Designing a nanobody against a DUF1893 domain

How does a binder hold a surface that is partly oily and partly charged? The site on this target, a DUF1893 domain-containing protein from Haliovirga abyssi, poses that problem. It combines an exposed strand, a helix bearing phenylalanines, and several arginines and lysines. Nonpolar groups favor burial, while charged groups and backbone amides need partners to replace the water they lose.

The target sequence is: MQDTMRILKNNEIIFRSRKKWIYPLFDAEIFIEKFNLNTEEIEIEDKIIGKAAAAFIIKMNVKKIYAHLLSELAKELLEKYNIEYKYDKIVKRINCKTEELFNKEDDVEKIVKILKERVKEN

The starting nanobody sequence is: QVQLVESGGGSVQAGGSLRLSCVASGDISRDFVMGWFRQAPGKEREGVAALPLKFGSTYYADSVKGRFTVSLDNAKNTVYLQMNSLKPEDTALYYCAASRVYVADDPLDFDNAYWGQGTQVTVSA

Here is the predicted structure of the unmutated complex.
Amino acid sequence: MQDTMRILKNNEIIFRSRKKWIYPLFDAEIFIEKFNLNTEEIEIEDKIIGKAAAAFIIKMNVKKIYAHLLSELAKELLEKYNIEYKYDKIVKRINCKTEELFNKEDDVEKIVKILKERVKEN
Amino acid sequence: QVQLVESGGGSVQAGGSLRLSCVASGDISRDFVMGWFRQAPGKEREGVAALPLKFGSTYYADSVKGRFTVSLDNAKNTVYLQMNSLKPEDTALYYCAASRVYVADDPLDFDNAYWGQGTQVTVSA
């Protein structure tokens, strides 16, 4: 199966996941902490970055991302927080419930808190 | 380059124990994940246990959980595999492996790994 998410340092892959949705980013948060990574020296590459994923990445203090598919909602949030980004394709909205839920929510801390609560309930 | 040298293999009756050692040398660092793999005759090599060197999480194949324990001696750059309650099905050539890549969804799946030469474990009924 193809990777859904990677972390790169010096253009080398140091973390990869094939998990879906937000789960790779939860694992990435733990990995960054446990390996004591400098988040200014890494890039997150992800197949799909919507607003929820963007909020999580901002919360992790990662400054550089590459999205294969990016939503305009995510782009706006990344720009607000001065995150360096590139993408292959952009769409107005990702077709998923979290994109709909956070359509008008820009509080990164609140988004991340709600995401973590939703993962625990399932 | 990284060199891995396994030792501690041998023959034992079912129910017995063995302890494998893997000494790592060369360009190895705390950023690596190390682990044990095994290959039985006529079968594909499979992951057995893994341990990221920088933190204490350990991962095991379902077939060995509760019987095998992977551990690290930081001072000696040595990873051990304690194998208890051995079964004939555990008979295999056991390999040590090391990788700079952490595979989060399957920590027993090593990418771009360095490999040792293997040490034989034989468990008789």
């Amino acid at each position: 199966m193809q990777d859904t998410m990677r972390i790169l340092k010096n253009n080398e892959i140091i973390f990869r996941s094939r998990k879906k949705w937000i789960y790779p980013l939860f694992d990435a948060e733990i990995f960054i902490e446990k390996f004591n990574l400098n988040t200014e020296e890494i890039e997150i590459e992800d197949k799909i970055i919507g607003k929820a994923a963007a909020a999580f990445i901002i919360k992790m203090n990662v400054k550089k991302i590459y999205a294969h598919l990016l939503s305009e909602l995510a782009k706006e949030l990344l720009e607000k927080y001065n995150i360096e980004y590139k993408y292959d394709k952009i769409v107005k909205r990702i077709n998923c419930k979290t994109e709909e839920l956070f359509n008008k929510e820009d509080d990164v801390e609140k988004i991340v808190k709600i995401l973590k609560e939703r993962v625990k309930e399932n | 380059q990284v060199q891995l040298v396994e030792s501690g293999g041998g023959s034992v009756q079912a129910g017995g124990s063995l302890r494998l050692s893997c000494v790592a040398s060369g360009d190895i660092s705390r950023d690596f994940v190390m682990g044990w793999f095994r290959q039985a005759p006529g079968k594909e090599r499979e992951g057995v246990a893994a341990l990221p060197l920088k933190f204490g999480s350990t991962y095991y194949a379902d077939s060995v959980k509760g019987r095998f324990t992977v551990s690290l001696d930081n001072a000696k750059n040595t990873v051990y595999l304690q194998m208890n309650s051995l079964k004939p099905e555990d008979t295999a050539l056991y390999y040590c492996a090391a990788s700079r890549v952490y595979v989060a969804d399957d920590p027993l799946d090593f990418d771009n790994a360095y490999w040792g030469q293997g040490t034989q474990v034989t468990v008789s009924a």

Residues are numbered sequentially along each chain, with no antibody numbering scheme. All structures and outcomes here are computed predictions, and none has been tested experimentally.

At the start, the binder's CDR3 loop runs along the target's strand, Ile13 to Ser17, and reaches the loop residues Arg18 and Lys19. CDR2 rests on the target's helix at Lys34 and Phe35. Each step makes one substitution in the baseline, the best design up to that point.

Q: Is the binder's Phe55→Asp variant, in CDR2, predicted to improve on the baseline?

A: No, it is a step backward in the prediction. Phe55 lies against the target's Lys34 and Phe35, whereas Asp55 touches only Lys34. Although the charges are opposite, no salt bridge appears. The likely cost is the loss of a broad nonpolar face against Phe35. Phe55 stays.

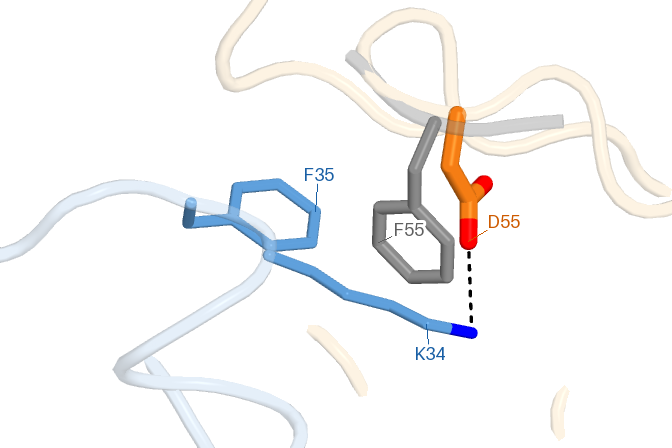
Phe55→Asp is shown near the target's Lys34 and Phe35, with the old side chain gray, the new one orange and target residues blue. Dashes in these pictures mark polar contacts in a single prediction; the text goes by what most predictions agree on, which may be fewer bonds.

Q: Does Val103→Thr, in CDR3, gain or lose predicted affinity?

A: It gains predicted affinity. Val103 rests on the target's Arg16. Threonine has nearly the same branched shape, with a hydroxyl in place of a methyl, so it keeps that contact and adds a hydrogen bond to Arg16. The binder's Asp109 also gains a salt bridge with this arginine. Giving Arg16 polar partners while preserving the fit plausibly explains the gain. Thr103 enters the baseline.

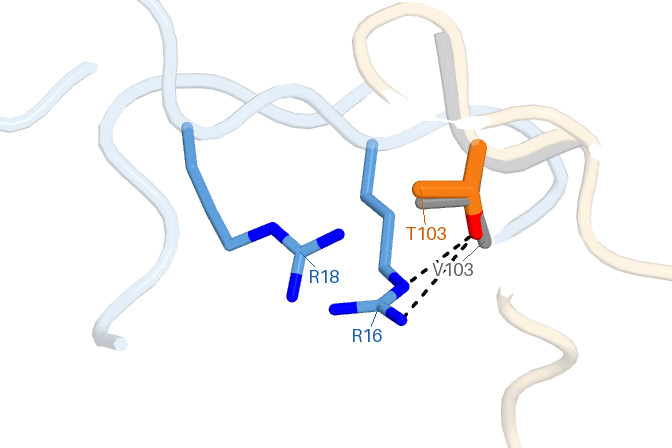
Val103→Thr is shown with the target's Arg16 and Arg18.

Q: How would Tyr102→Arg, in CDR3, change engagement with the target?

A: It greatly weakens predicted engagement. Tyr102 makes backbone hydrogen bonds with the target's Ile14 and Arg16 and sets its ring against Phe15 and Phe31. With arginine, no reliable bound arrangement emerges. Arginine has the same backbone groups, so the problem is probably a charged side chain where the phenylalanines favor a ring. Tyr102 stays.

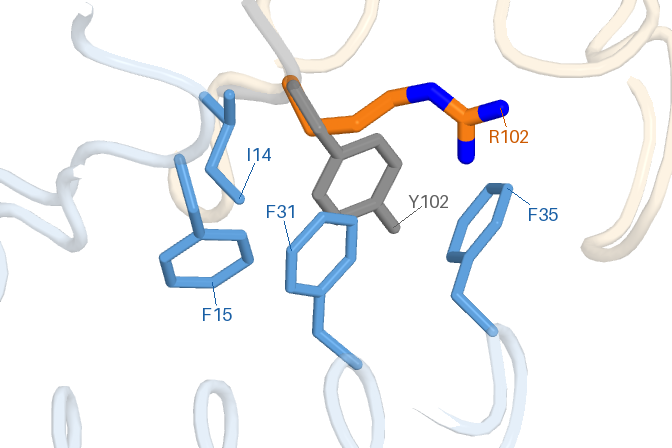
Tyr102→Arg is shown with the target's Ile14, Phe15, Phe31 and Phe35.

Q: What does Thr103→Asn do to binding?

A: It sharply weakens predicted binding. Asn103 still touches the target's Arg16 but does not hydrogen-bond to it. Elsewhere in the binder, Asp109 loses its salt bridge with Arg18, and Asp105 gains a hydrogen bond to Ser17 while losing contact with Lys19. Polarity alone is evidently not enough, and threonine's compact shape may help position the loop. Thr103 stays.

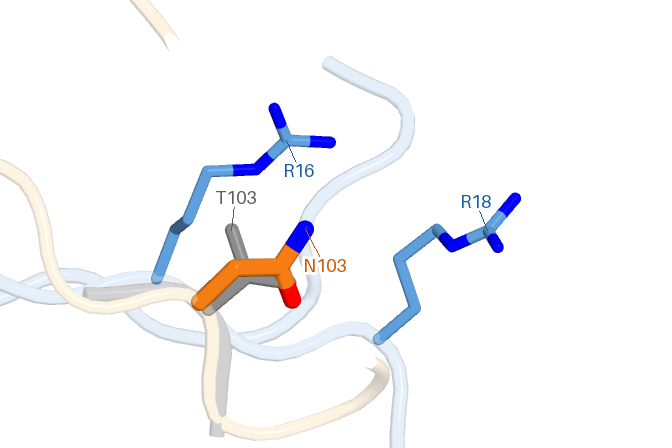
Thr103→Asn is shown beside the target's Arg16 and Arg18.

Q: Claim: the Phe32→Tyr variant, in CDR1, is a better binder than the baseline. Agree or disagree?

A: Disagree; it is predicted to be about equal. Neither ring makes a steady contact with the target in this design, so the added hydroxyl has no evident partner there. The baseline keeps Phe32.

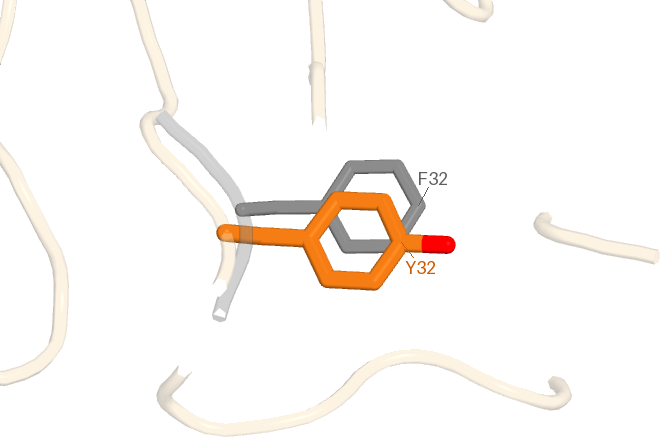
Phe32→Tyr is shown, with no target residue close enough to draw.

Q: Does Thr103→Asp compromise binding?

A: Yes, it compromises predicted binding. Asp103 exchanges threonine's hydrogen bond for salt bridges with the target's Arg16 and Arg18. However, the binder's Asp109 loses its bridge to Arg18, and Asp105, while gaining a hydrogen bond to Ser17, comes close to the like charge of the target's Asp27. The new charge may partly just take over a neighbor's partner. Like asparagine, aspartate also lacks the branching near the backbone that valine and threonine share. Thr103 stays.

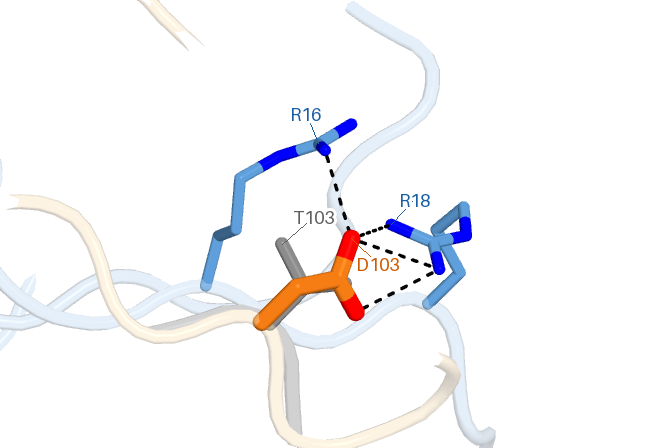
Thr103→Asp is shown with the target's Arg16 and Arg18.

Q: Is the Tyr102→Asp variant expected to improve on the baseline?

A: No, it is predicted to be a large step backward. Tyrosine's strand pairing and ring contacts give way to a complex that cannot be modelled with confidence. Since charges of either sign fare badly here, the likeliest reading is that the target's Phe15 and Phe31 want a large, uncharged partner. Tyr102 stays.

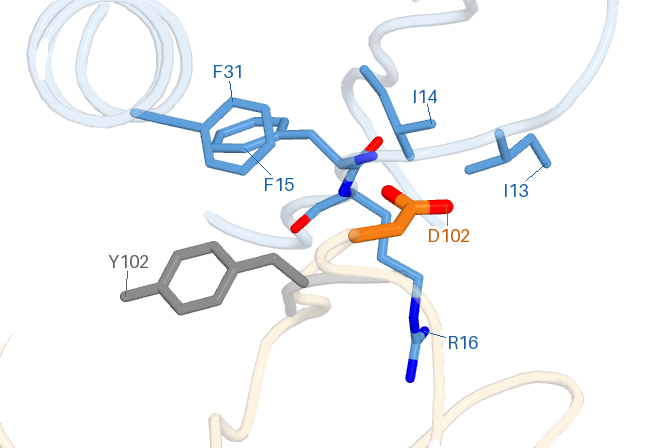
Tyr102→Asp is laid onto the earlier design's pose, with the target's Ile13, Ile14, Phe15, Arg16 and Phe31.

Q: Does Phe55→Trp gain or lose affinity?

A: Neither; predicted affinity is about conserved. Tryptophan lies against the target's Lys34 and Phe35 just as phenylalanine does. Together with the aspartate result, this suggests that an aromatic face is useful here but that enlarging it adds little. The baseline keeps Phe55.

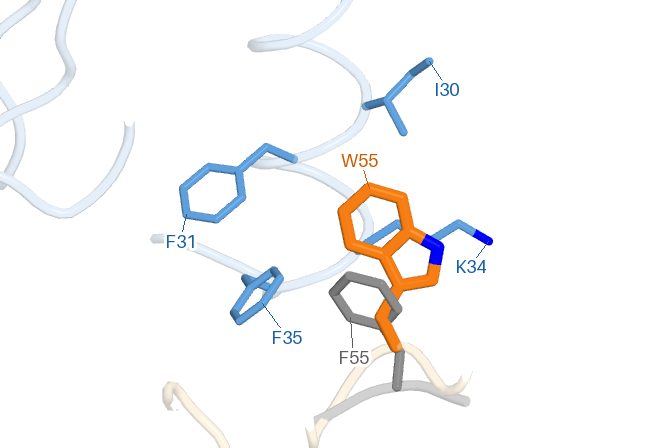
Phe55→Trp is shown with the target's Ile30, Phe31, Lys34 and Phe35.

Q: How would Asp109→Trp, in CDR3, change engagement?

A: It weakens modelled engagement by a wide margin. Asp109 forms salt bridges with the target's Arg16 and Arg18. Tryptophan leans on those arginines but cannot balance their charge, and the binder's Thr103 loses its hydrogen bond to Arg16. Bulk seems a poor replacement for this polar network. Asp109 stays.

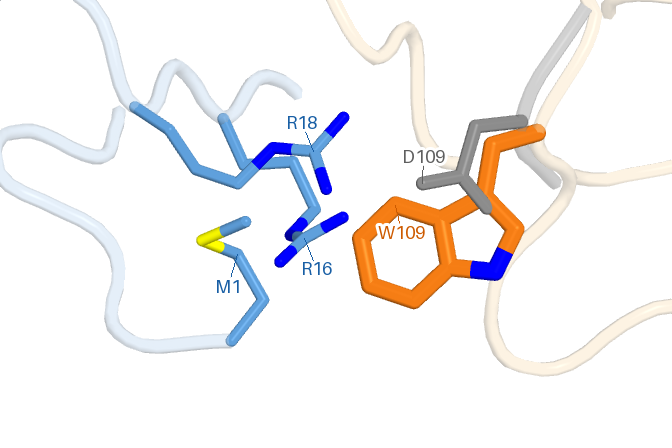
Asp109→Trp is shown with the target's Met1, Arg16 and Arg18.

Q: What does Asp105→Tyr, in CDR3, do to binding?

A: It severely weakens predicted binding. Asp105 fits against the target's Ser17, Arg18 and Lys19, with a hydrogen bond to the backbone of Arg18 and a salt bridge to its side chain. The tyrosine variant has no dependable pose. Lost charge, excess bulk or both could be responsible. Asp105 stays.

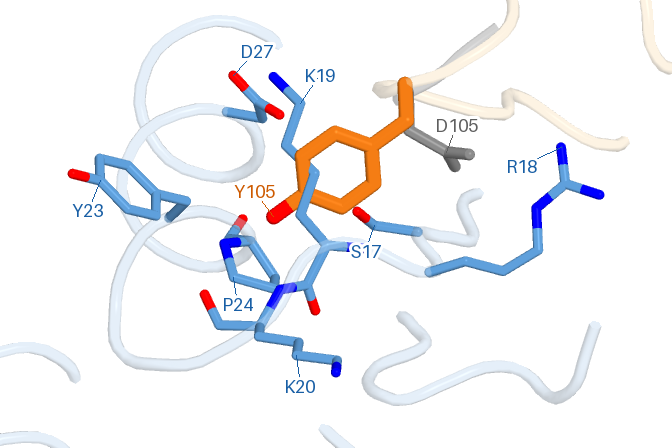
Asp105→Tyr is laid onto the earlier design's pose, with target residues including Ser17, Arg18, Lys19 and Asp27.

Q: Claim: the Phe110→Trp variant, in CDR3, is a better binder. Agree or disagree?

A: Disagree; it is predicted to bind far worse. Neither residue steadily touches the target, so direct contacts do not explain the loss. The binder's neighboring residues do change: Asp109 trades its salt bridge with the target's Arg16 for a backbone hydrogen bond, and Asp111 loses contact with that arginine. The larger ring may disturb the shape of CDR3. Phe110 stays.

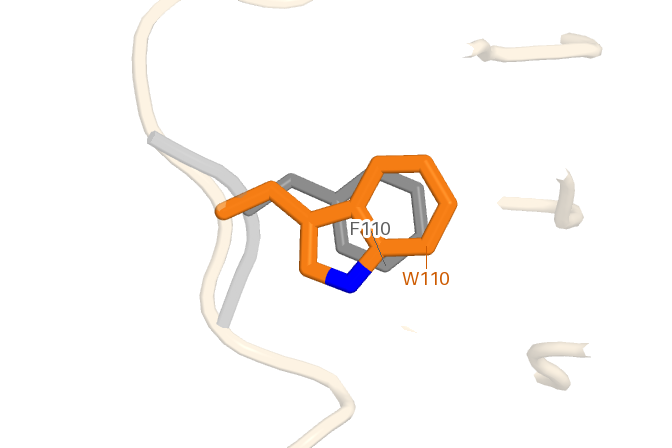
Phe110→Trp is shown, with no target residue near enough to include.

Q: Does Asp105→Gly compromise binding?

A: Yes, heavily, according to the prediction. Glycine only grazes the target's Lys19, and the hydrogen bond and salt bridge to Arg18 are gone. Because removing the side chain is so costly, crowding by tyrosine is unlikely to be the whole story at this position. Aspartate's own interactions appear to matter, though glycine may also loosen the loop. Asp105 stays.

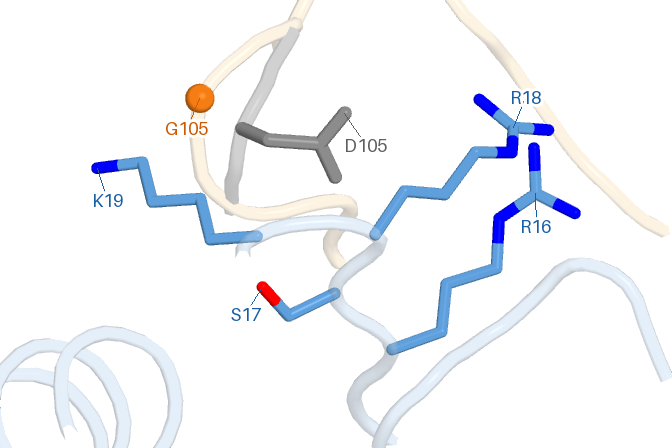
Asp105→Gly is shown with the target's Arg16, Ser17, Arg18 and Lys19.

Q: Is the Asp109→Asn variant predicted to be an improvement?

A: No, the prediction is a step backward. Asparagine keeps roughly the same shape without the charge, and only faint contact with the target's Arg16 and Arg18 remains. The binder's Asp106 picks up a salt bridge with Arg18, without making up the loss. This close comparison points to the negative charge itself as important at position 109. Asp109 stays.

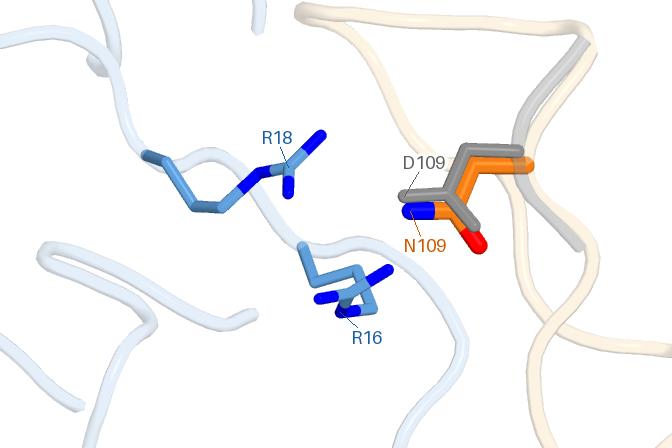
Asp109→Asn is shown with the target's Arg16 and Arg18.

Q: Does Arg100→Thr, in CDR3, gain or lose affinity?

A: It gains computed affinity. Arg100 only brushes the target's Glu12, Ile13 and Ile14, and threonine only brushes the isoleucines. The notable changes lie elsewhere: the binder's Phe32 now settles against the target's Ile14, Phe31 and Phe35, while Lys54 loses its hydrogen bond to the backbone of Phe35. Removing a long, charged side chain may let CDR1 close onto this nonpolar patch. Thr100 joins Thr103 in the baseline.

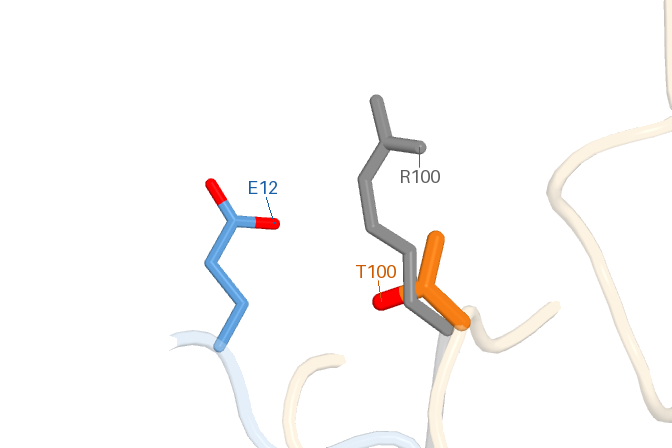
Arg100→Thr is shown with the target's Glu12.

Q: How would Lys54→Arg, in CDR2, change engagement?

A: It greatly weakens predicted engagement. Lys54 lies along the target's Lys34 and Phe35, while arginine touches only Phe35. The binder's Phe32 also loses its contacts with Ile14, Phe31 and Phe35. The charge is unchanged, so arginine's broader tip may be upsetting the fit against the helix. Lys54 stays.

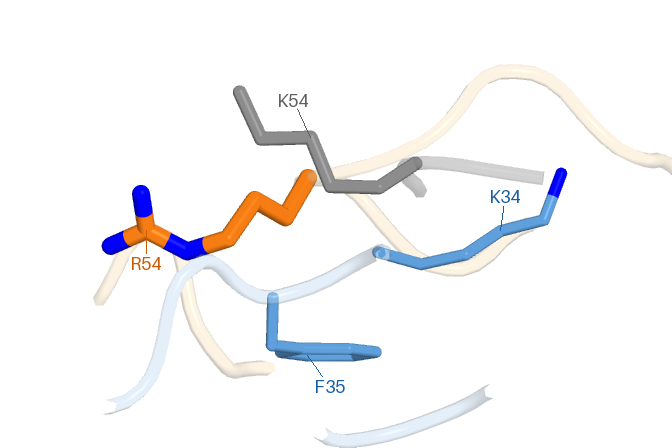
Lys54→Arg is shown with the target's Lys34 and Phe35.

Q: What does Asp111→Glu, in CDR3, do to binding?

A: Nothing notable; predicted binding holds steady. Both side chains rest against the target's Arg16 and carry the same charge, and there seems to be room for the extra length. The baseline keeps Asp111.

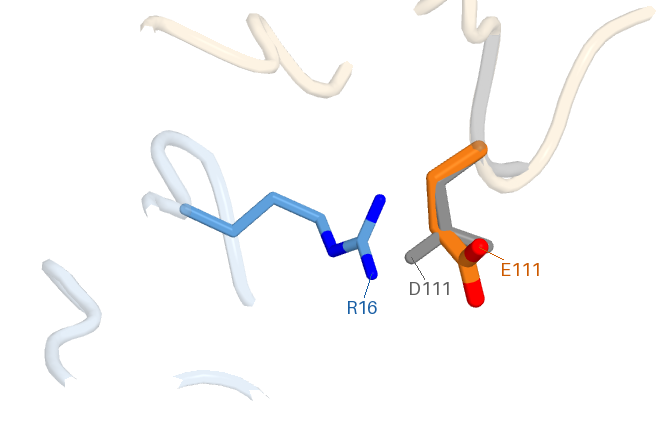
Asp111→Glu is shown beside the target's Arg16.

Q: Claim: the Arg30→Lys variant, in CDR1, is a better binder. Agree or disagree?

A: Disagree; the two are about equal in the prediction. Neither side chain has a lasting contact with the target, and the positive charge is preserved, so little changes at the interface. The baseline keeps Arg30.

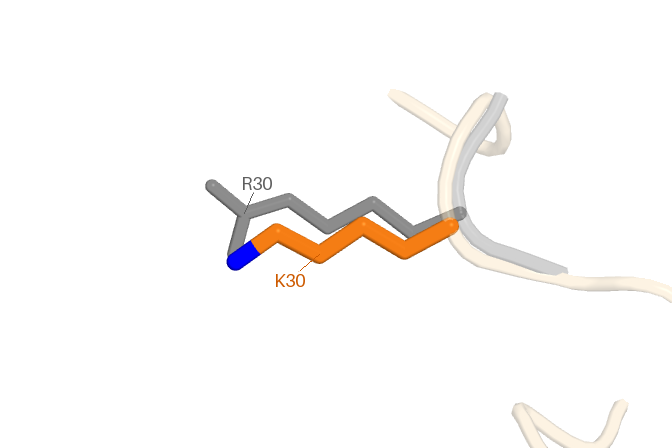
Arg30→Lys is shown, with no target residue within drawing range.

The best design overall is Val103→Thr + Arg100→Thr. It is predicted to bind far better than the starting nanobody, and its interface is modelled with confidence.

Its sequence is: QVQLVESGGGSVQAGGSLRLSCVASGDISRDFVMGWFRQAPGKEREGVAALPLKFGSTYYADSVKGRFTVSLDNAKNTVYLQMNSLKPEDTALYYCAASTVYTADDPLDFDNAYWGQGTQVTVSA

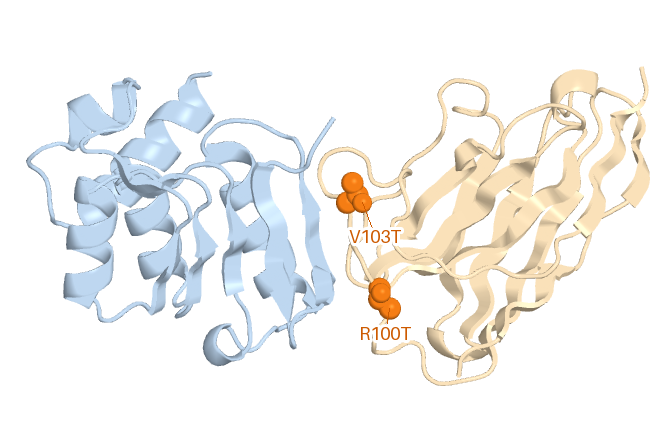
The whole final complex is shown with the target pale blue, the binder pale orange and the side chains changed from the start, Thr100 and Thr103, as orange spheres.

What does this target want from a binder? The predictions favor a CDR3 that pairs with the target's strand through the backbones of Tyr102 and Ala104. On the nonpolar side, they favor the binder's Tyr102 against the target's Phe15 and Phe31, an aromatic residue at 55 and lysine at 54 against Lys34 and Phe35, and threonine at 100, which seems to let Phe32 reach Ile14, Phe31 and Phe35. On the charged side, they favor aspartates at the binder's positions 105 and 109, facing the target's Arg18 and, for 109, Arg16 too, with a compact, hydrogen-bonding threonine at 103. Either acid suits position 111.

The predictions argue against a charge at the binder's position 102, aspartate at 55, asparagine or aspartate at 103, and giving up the acids at 105 and 109. They also warn against trusting a substitution because it looks conservative: arginine at 54 and tryptophan at 110 are both predicted to be very costly, probably because they displace other residues that hold the target.